Changing a Binder One Step at a Time: Decaprenylphosphoryl-2-keto-beta-D-erythro-pentose Reductase

The target is decaprenylphosphoryl-2-keto-beta-D-erythro-pentose reductase from Actinomycetes, and the binder is a 65-residue miniprotein.

Target sequence: MLGDAEGAWQDPEQALEMAEINYTAPVHLGVLLANRMRAQGHGRIVLLSSVAGERIRRSNFVYGSTKAGVDGFYRGMSEALRGSGVGVLVVRPGFVRSKMTAGLRAAPLAVTPEEVAAEVVEGVRTQRSVIWVPKLFQLIMLVLRHVPQAIFRKLPF
Starting binder sequence: DDKGREYIALASKHGIFALVDKKDLEYQREIQRIIDEIDGLTEVSEEMRQESREVAEAMRKELAK

Here is the predicted structure of the unmutated complex.
Amino acid sequence: MLGDAEGAWQDPEQALEMAEINYTAPVHLGVLLANRMRAQGHGRIVLLSSVAGERIRRSNFVYGSTKAGVDGFYRGMSEALRGSGVGVLVVRPGFVRSKMTAGLRAAPLAVTPEEVAAEVVEGVRTQRSVIWVPKLFQLIMLVLRHVPQAIFRKLPF
Amino acid sequence: DDKGREYIALASKHGIFALVDKKDLEYQREIQRIIDEIDGLTEVSEEMRQESREVAEAMRKELAK
Repeated sequence: MLGDAEGAWQDPEQALEMAEINYTAPVHLGVLLANRMRAQGHGRIVLLSSVAGERIRRSNFVYGSTKAGVDGFYRGMSEALRGSGVGVLVVRPGFVRSKMTAGLRAAPLAVTPEEVAAEVVEGVRTQRSVIWVPKLFQLIMLVLRHVPQAIFRKLPF
Repeated sequence: DDKGREYIALASKHGIFALVDKKDLEYQREIQRIIDEIDGLTEVSEEMRQESREVAEAMRKELAK
């Protein structure tokens, strides 16, 4: 849930709802899935995370913080499940264009559900733990992650 | 895919997908039950539901290759 950035951090109900939908429920589900799949000895869990959690921005930090949290939880779960036969894949996509949002506005490096799915299946087949969609976002976010806070705060996004 | 094992994708409305053995229907049902339990605890926007549904459909199609 993306929410309204200004409304989200100024309304405790909206902020808590975003945390519930984007973090708490995924954590709850992830634990249940991991336990059941571990008992089976195989399975894969895929999280749609976001690039927004890799460097949290002023414009959407409620959303970005929830994604950073769940991303970290699932990456930790991936390590905890090593050797169990169960794998976890964290996917860090940019803006995903659905049929509902098609033609409304284009985000830079927006991706389709089909592009996400192709990269996810490849990542599962090659036993990856993290992927970026598109792959260029890995480089972009690597650069952004190392921008000093004083400079980052001046960026227009 | 693990070599020799085919997966299907089961989707949560929260952007989480479970890939489980295509041939093990009981396992699929148990995983689906877990997903449904958690999905029933919250409401999400139709945009989130549609995004999860479209990604899941695309994954199922890709996994069938």

Every structure and outcome below is a structure prediction model's opinion of the interface; none was measured in a laboratory.

1. Q: Is the Y27F/E51M variant a stronger binder than the starting design?
A: Yes, it is predicted to be stronger. Tyr27, on the binder's first helix, lies against the target's Arg36, Gln40 and His42, and its side chain hydrogen-bonds to the backbone of His42. Phe27 gives up that bond but touches Met37 as well as Arg36 and Gln40. On the second helix, Glu51 meets only the target's Val96, while Met51 reaches both Val96 and Leu48. A greasy side chain probably suits those two neighbors better than a charged one, though this design cannot say which mutation matters more. Both are carried forward.

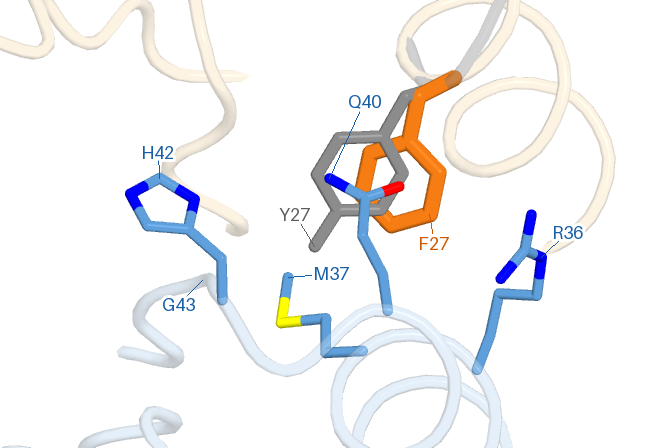
Close-up of Y27F, with the old side chain in gray, the new one in orange and the target's Arg36, Met37, Gln40, His42 and Gly43 in blue. Here and below, any dashes link polar atoms that lie close in one sampled model; some don't hold up in repeat predictions, and the text doesn't count them.

2. Q: Does E47A reduce the binder's affinity for the target?
A: No, predicted affinity seems to increase. Glu47 sits on the second helix, where it rests against the target's Thr101. Ala47 is much shorter and has only a light touch on Met100. The mutation therefore removes contact rather than adding it, and the contacts don't show where the gain comes from. A fair inference is that the long, charged side chain was contributing little here. Ala47 joins Phe27 and Met51 in the best design so far.

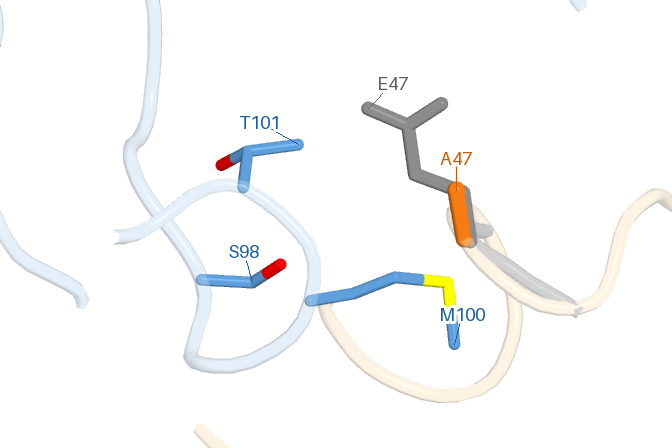
Close-up of E47A beside the target's Ser98, Met100 and Thr101.

3. Q: With E62V, is binding to the target tightened or loosened?
A: Loosened, according to the prediction. Glu62, near the end of the second helix, lies along the target's Ala118 and Val121. Val62 keeps Val121 but loses Ala118, and next door the backbone hydrogen bond from Leu63 to the target's Arg125 disappears. Valine is greasy, like its surroundings, but it is also shorter, and the lost reach may be what costs the design. Glu62 stays.

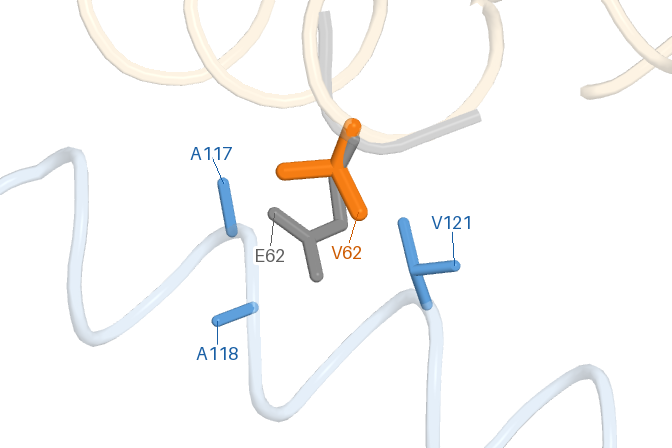
Close-up of E62V beside the target's Ala117, Ala118 and Val121.

4. Q: What change in predicted affinity results from E46Q?
A: Predicted affinity falls, and by a large margin. Position 46 is on the second helix, and both the old glutamate and the new glutamine lie against the target's Met100. The two side chains are nearly the same size; the plain difference is that glutamine has no negative charge. The contacts do not explain so large a drop, so the loss of charge is only a suspect. The best design so far keeps Glu46.

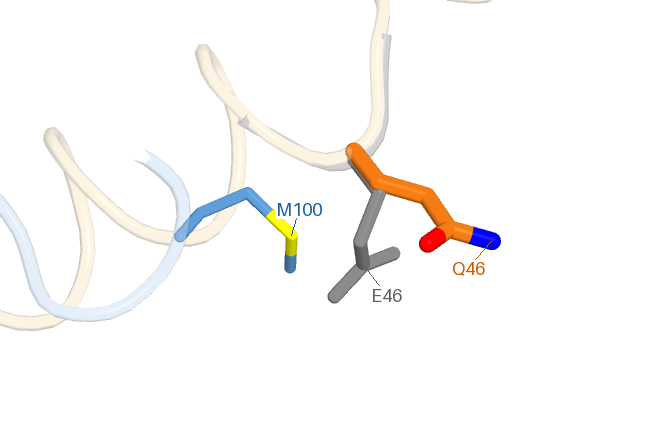
Close-up of E46Q beside the target's Met100.

5. Q: Is the R5H variant a stronger binder than the best design so far?
A: No, it is predicted to be much weaker. Arg5, in a loop near the start of the binder, rests against the target's His42. His5 is shorter and hardly meets that residue. Farther off, Ile31 loses its contact with Met37, and Leu63 loses its backbone hydrogen bond to Arg125. The shorter reach of histidine is a likely part of the problem. Arg5 is kept.

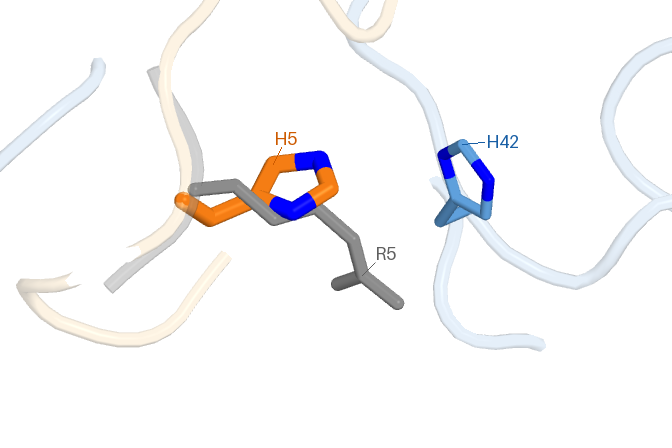
Close-up of R5H beside the target's His42.

6. Q: Does E43I/E54K reduce the binder's affinity for the target?
A: Yes, predicted affinity seems to decrease. Residue 43, in a loop, has only slight contact with the target's Ile21 either way. Residue 54, on the second helix, changes more. Glu54 touches Ser98, Lys99 and Pro113, and its side chain hydrogen-bonds to the backbone of Lys99; Lys54 keeps only Pro113. Glu46 also loses Met100, while Glu62 gains a backbone hydrogen bond to Arg125. Placing a positive lysine near the target's own Lys99 is probably unfavorable, but the two mutations were not tested apart. Neither is kept.

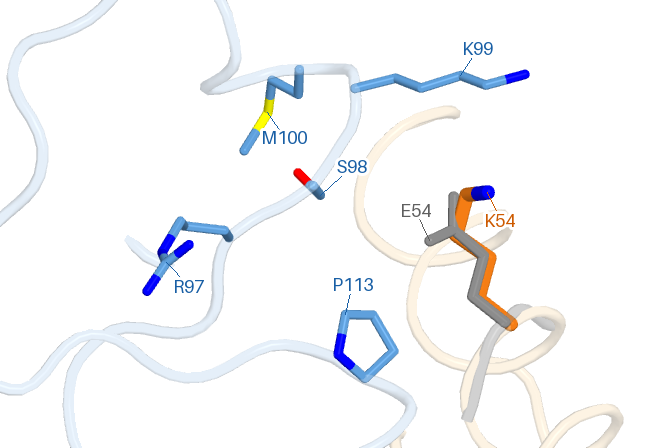
Close-up of E54K beside the target's Arg97, Ser98, Lys99, Met100 and Pro113.

7. Q: With I35T, is binding to the target tightened or loosened?
A: Loosened, and greatly so in the prediction. Ile35, on the first helix, makes only slight contact with the target's Leu29 and Leu33, and Thr35 does the same. The visible losses are elsewhere: the salt bridge from Asp2 to Arg44, the hydrogen bond from Asp24 to Gln40, and Ile31's contact with Arg36. Glu30 gains contact with Arg36, and Ala47 with Met100. Threonine is more polar than isoleucine, which may suit this leucine-lined spot poorly. Ile35 remains.

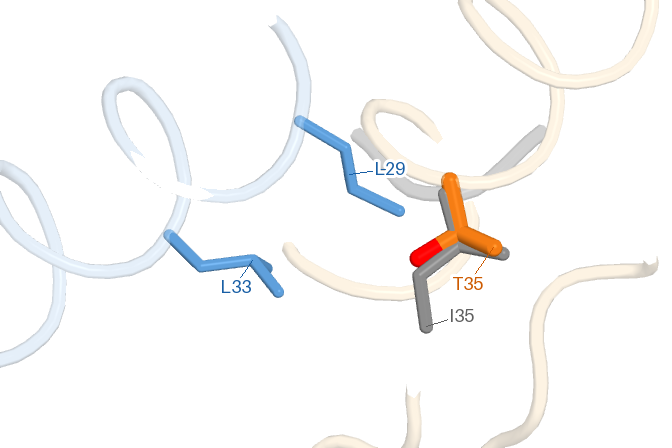
Close-up of I35T beside the target's Leu29 and Leu33.

8. Q: What change in predicted affinity results from M51P?
A: Predicted affinity falls sharply. Met51, on the second helix, lies against the target's Leu48 and Val96. Pro51 loses both and only grazes Ser98. Three small gains appear, from His14 to Pro26, Ile16 to Leu47 and Val55 to Val116, but Ile31 loses Met37 and Leu63 loses its backbone hydrogen bond to Arg125. Proline tends to disrupt helices, a likely reason for the drop. Met51 stays in place.

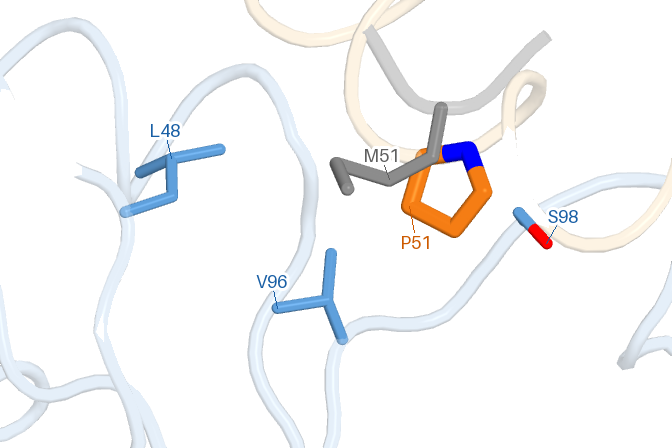
Close-up of M51P beside the target's Leu48, Val96 and Ser98.

9. Q: Is the G15D/F17D variant a stronger binder than the best design so far?
A: No, it is predicted to be far weaker. Both residues sit on the binder's second strand, which pairs with a strand of the target. Gly15 shares a backbone hydrogen bond with Leu48; Phe17 shares one with Val46 and covers Val46 and Leu48 with its ring. With two aspartates, the model no longer places the binder reliably, so there are no new contacts to read. Negative charges probably sit badly against this greasy strand, but the pair cannot be split. Gly15 and Phe17 are kept.

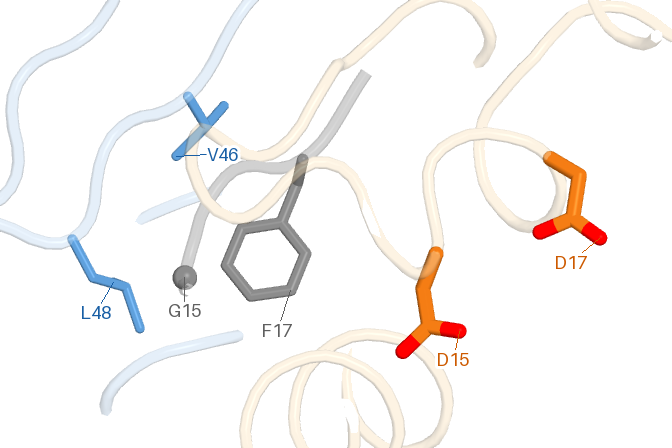
Close-up of F17D and G15D, with the variant laid onto the earlier design's pose, beside the target's Val46 and Leu48.

10. Q: Does F17Y/M48L reduce the binder's affinity for the target?
A: Yes, predicted affinity seems to drop a long way. On the second strand, Tyr17 keeps everything Phe17 had: the backbone pairing with Val46 and contact with Val46 and Leu48. On the second helix, Met48 rests firmly on the target's Ile21, whereas Leu48 of the binder meets Ile21 and Met1 only lightly. Val55 gains contact with the target's Leu48. The weakened hold on Ile21 may contribute, but the contacts don't account for the size of the fall or assign it to either mutation. Both are dropped.

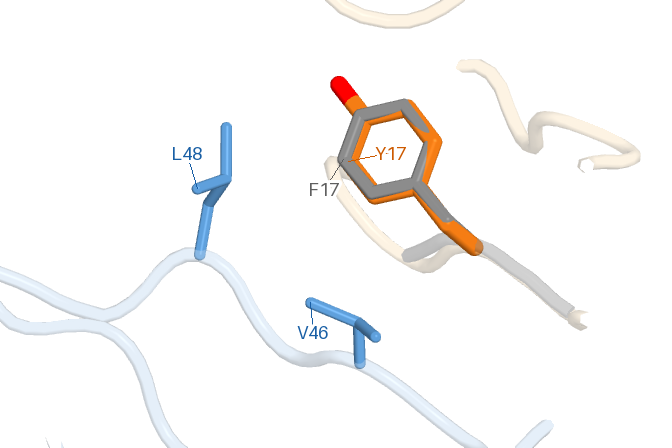
Close-up of F17Y beside the target's Val46 and Leu48.

11. Q: With Y7W, is binding to the target tightened or loosened?
A: Tightened, by the model's reckoning. Tyr7, on the binder's first strand, lies against the target's Arg44. Trp7 covers His42 and Gly43 as well. Asp21 gains a backbone hydrogen bond to His42, while Leu19 loses its contact with Arg44. Tryptophan's larger aromatic surface is the likely advantage. Trp7 is carried forward, alongside Phe27, Ala47 and Met51.

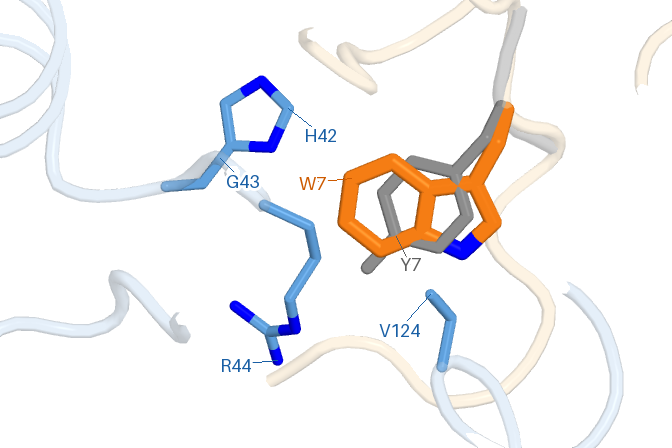
Close-up of Y7W beside the target's His42, Gly43, Arg44 and Val124.

12. Q: What change in predicted affinity results from F27Y?
A: Predicted affinity holds about steady. This mutation restores the tyrosine of the starting design on the first helix. Tyr27 regains its side-chain hydrogen bond to the backbone of the target's His42 and still touches Arg36, Gln40 and His42, but it loses Met37. Asp21's backbone hydrogen bond to His42 also goes. The gains and losses may simply offset each other. Either aromatic residue seems acceptable here, and the best design so far keeps Phe27.

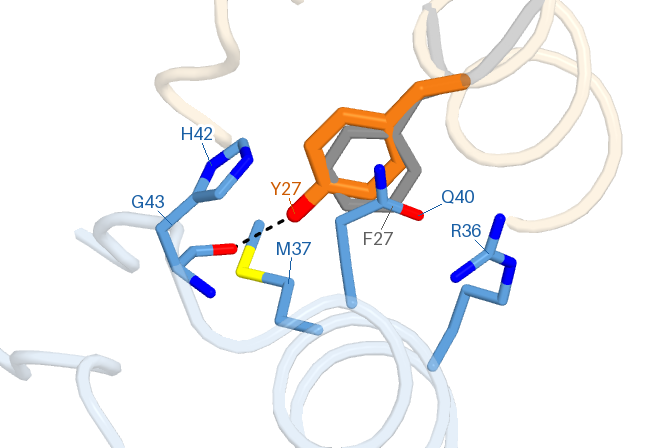
Close-up of F27Y beside the target's Arg36, Met37, Gln40, His42 and Gly43.

13. Q: Is the M59E/E62L variant a stronger binder than the best design so far?
A: No, it is predicted to be much weaker. Both positions are on the second helix. Glu59 touches the same target residues as Met59, Ala117 and Val120, and Leu62 adds Ala117 to Ala118 and Val121. The losses lie elsewhere: His14 from Ile21, Asp21's backbone hydrogen bond to His42, and Ile31 from Met37. Thr42 gains Ile21. A charged Glu59 probably suits its greasy neighbors less than methionine does, but the mutations came together. Met59 and Glu62 stay.

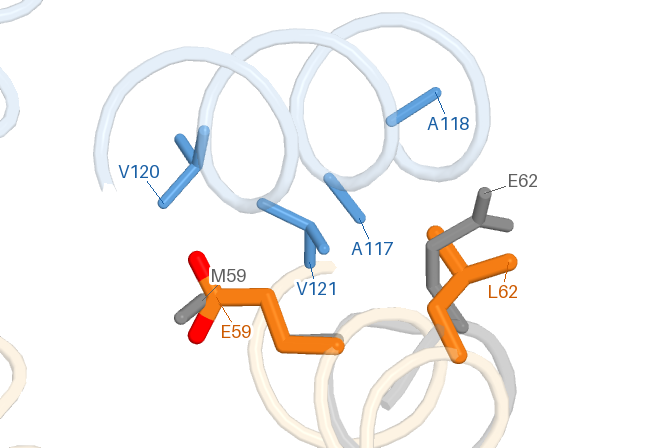
Close-up of E62L and M59E beside the target's Ala117, Ala118, Val120 and Val121.

14. Q: Does I35T/E62D reduce the binder's affinity for the target?
A: Yes, predicted affinity seems to fall heavily. Thr35 again has the same faint contact with Leu29 and Leu33 as Ile35. Asp62 keeps the target's Val121 and gains a backbone hydrogen bond to Arg125, but loses Ala118; aspartate is one carbon shorter than glutamate. Met59 gains Val121, while Asp21 loses its backbone hydrogen bond to His42 and Val44 loses Ile21. I35T alone was already predicted to be costly, so the share due to E62D is unknown. Neither is adopted.

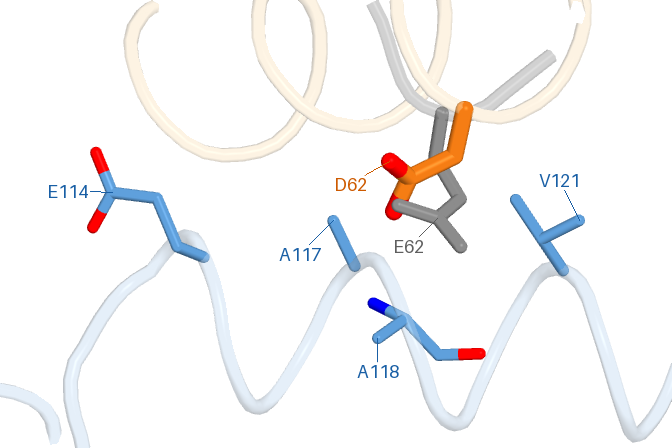
Close-up of E62D beside the target's Glu114, Ala117, Ala118 and Val121.

15. Q: With V20Y, is binding to the target tightened or loosened?
A: Loosened, and by a wide margin in the prediction. Val20, on the second strand, lightly touches the target's Met37 and His42. Tyr20 has no steady contact with the target at all. Around it, Trp7 loses Gly43, Phe27 loses His42, and Asp21 loses its backbone hydrogen bond to His42; Ile16 gains Leu47. Tyrosine is much bulkier than valine and may not fit here. Val20 is kept.

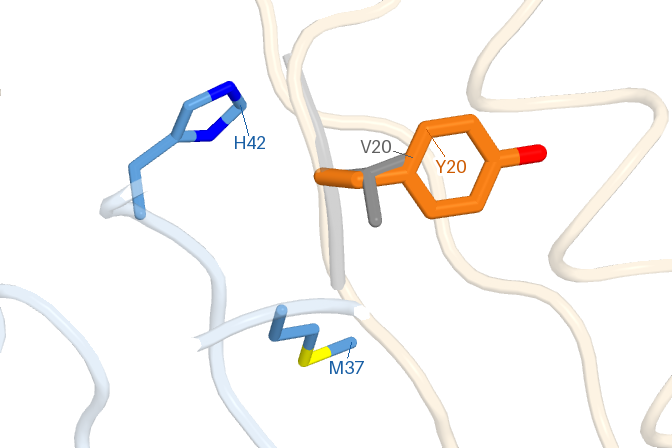
Close-up of V20Y beside the target's Met37 and His42.

16. Q: What change in predicted affinity results from G15W?
A: Predicted affinity stays about level. On the second strand, Trp15 keeps the backbone pairing with the target's Leu48 and lays its side chain on the same residue. His14 gains Pro26 and Ile16 gains Leu47, while Met51 swaps Leu48 for Ser98. Trp15 may simply be taking over a surface that Met51 already covered. The best design so far keeps Gly15.

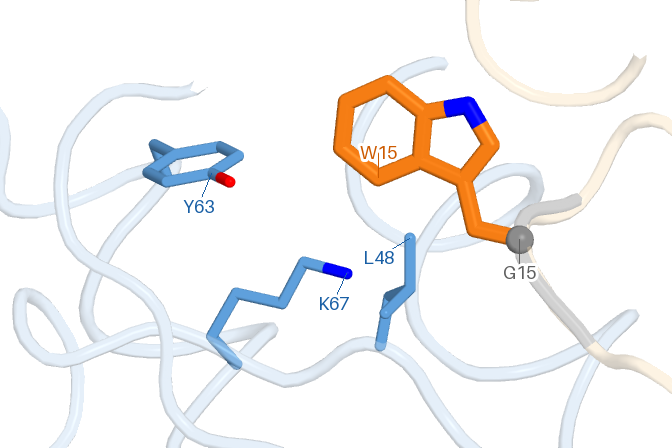
Close-up of G15W beside the target's Leu48, Tyr63 and Lys67.

The best design overall is the one from question 11, which carries Y7W, Y27F, E47A and E51M. It is predicted to bind far better than the starting design.

Final binder sequence: DDKGREWIALASKHGIFALVDKKDLEFQREIQRIIDEIDGLTEVSEAMRQMSREVAEAMRKELAK

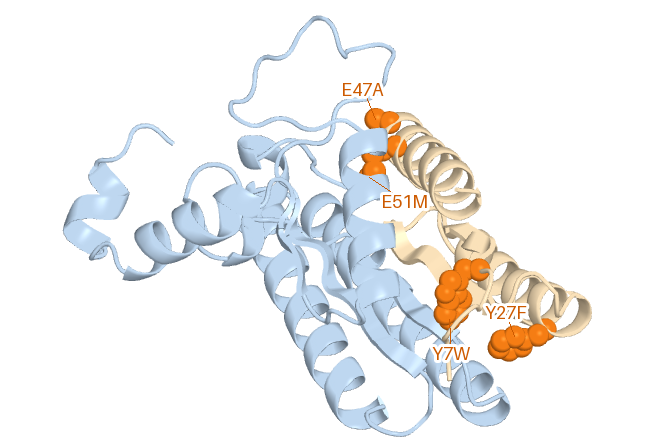
The whole final complex, with the target in pale blue, the binder in pale orange and the side chains that differ from the start as orange spheres.

What does this target want from a binder? The predictions favor a strand that pairs with the target's Arg44, Val46 and Leu48 through the backbone of Leu19, Phe17 and Gly15. Position 15 tolerates tryptophan, but aspartates at 15 and 17 together are strongly disfavored. Next to this strand, a broad aromatic residue at 7 and a long, positive arginine at 5 suit the area around His42. Position 20 favors a small, greasy valine over tyrosine.

On the first helix, position 27 wants an aromatic ring, and phenylalanine and tyrosine look about equal. Position 35 favors isoleucine over threonine.

On the second helix, methionine at 51 suits Leu48 and Val96, and proline there should be avoided. Glutamate is favored at 46, for reasons the contacts leave open, and at 62, where valine is worse. Glutamate at 54 and methionine at 48 and 59 also look worth keeping, though their replacements were tested only alongside other mutations. Not every charge helps: at 47, plain alanine is preferred to glutamate.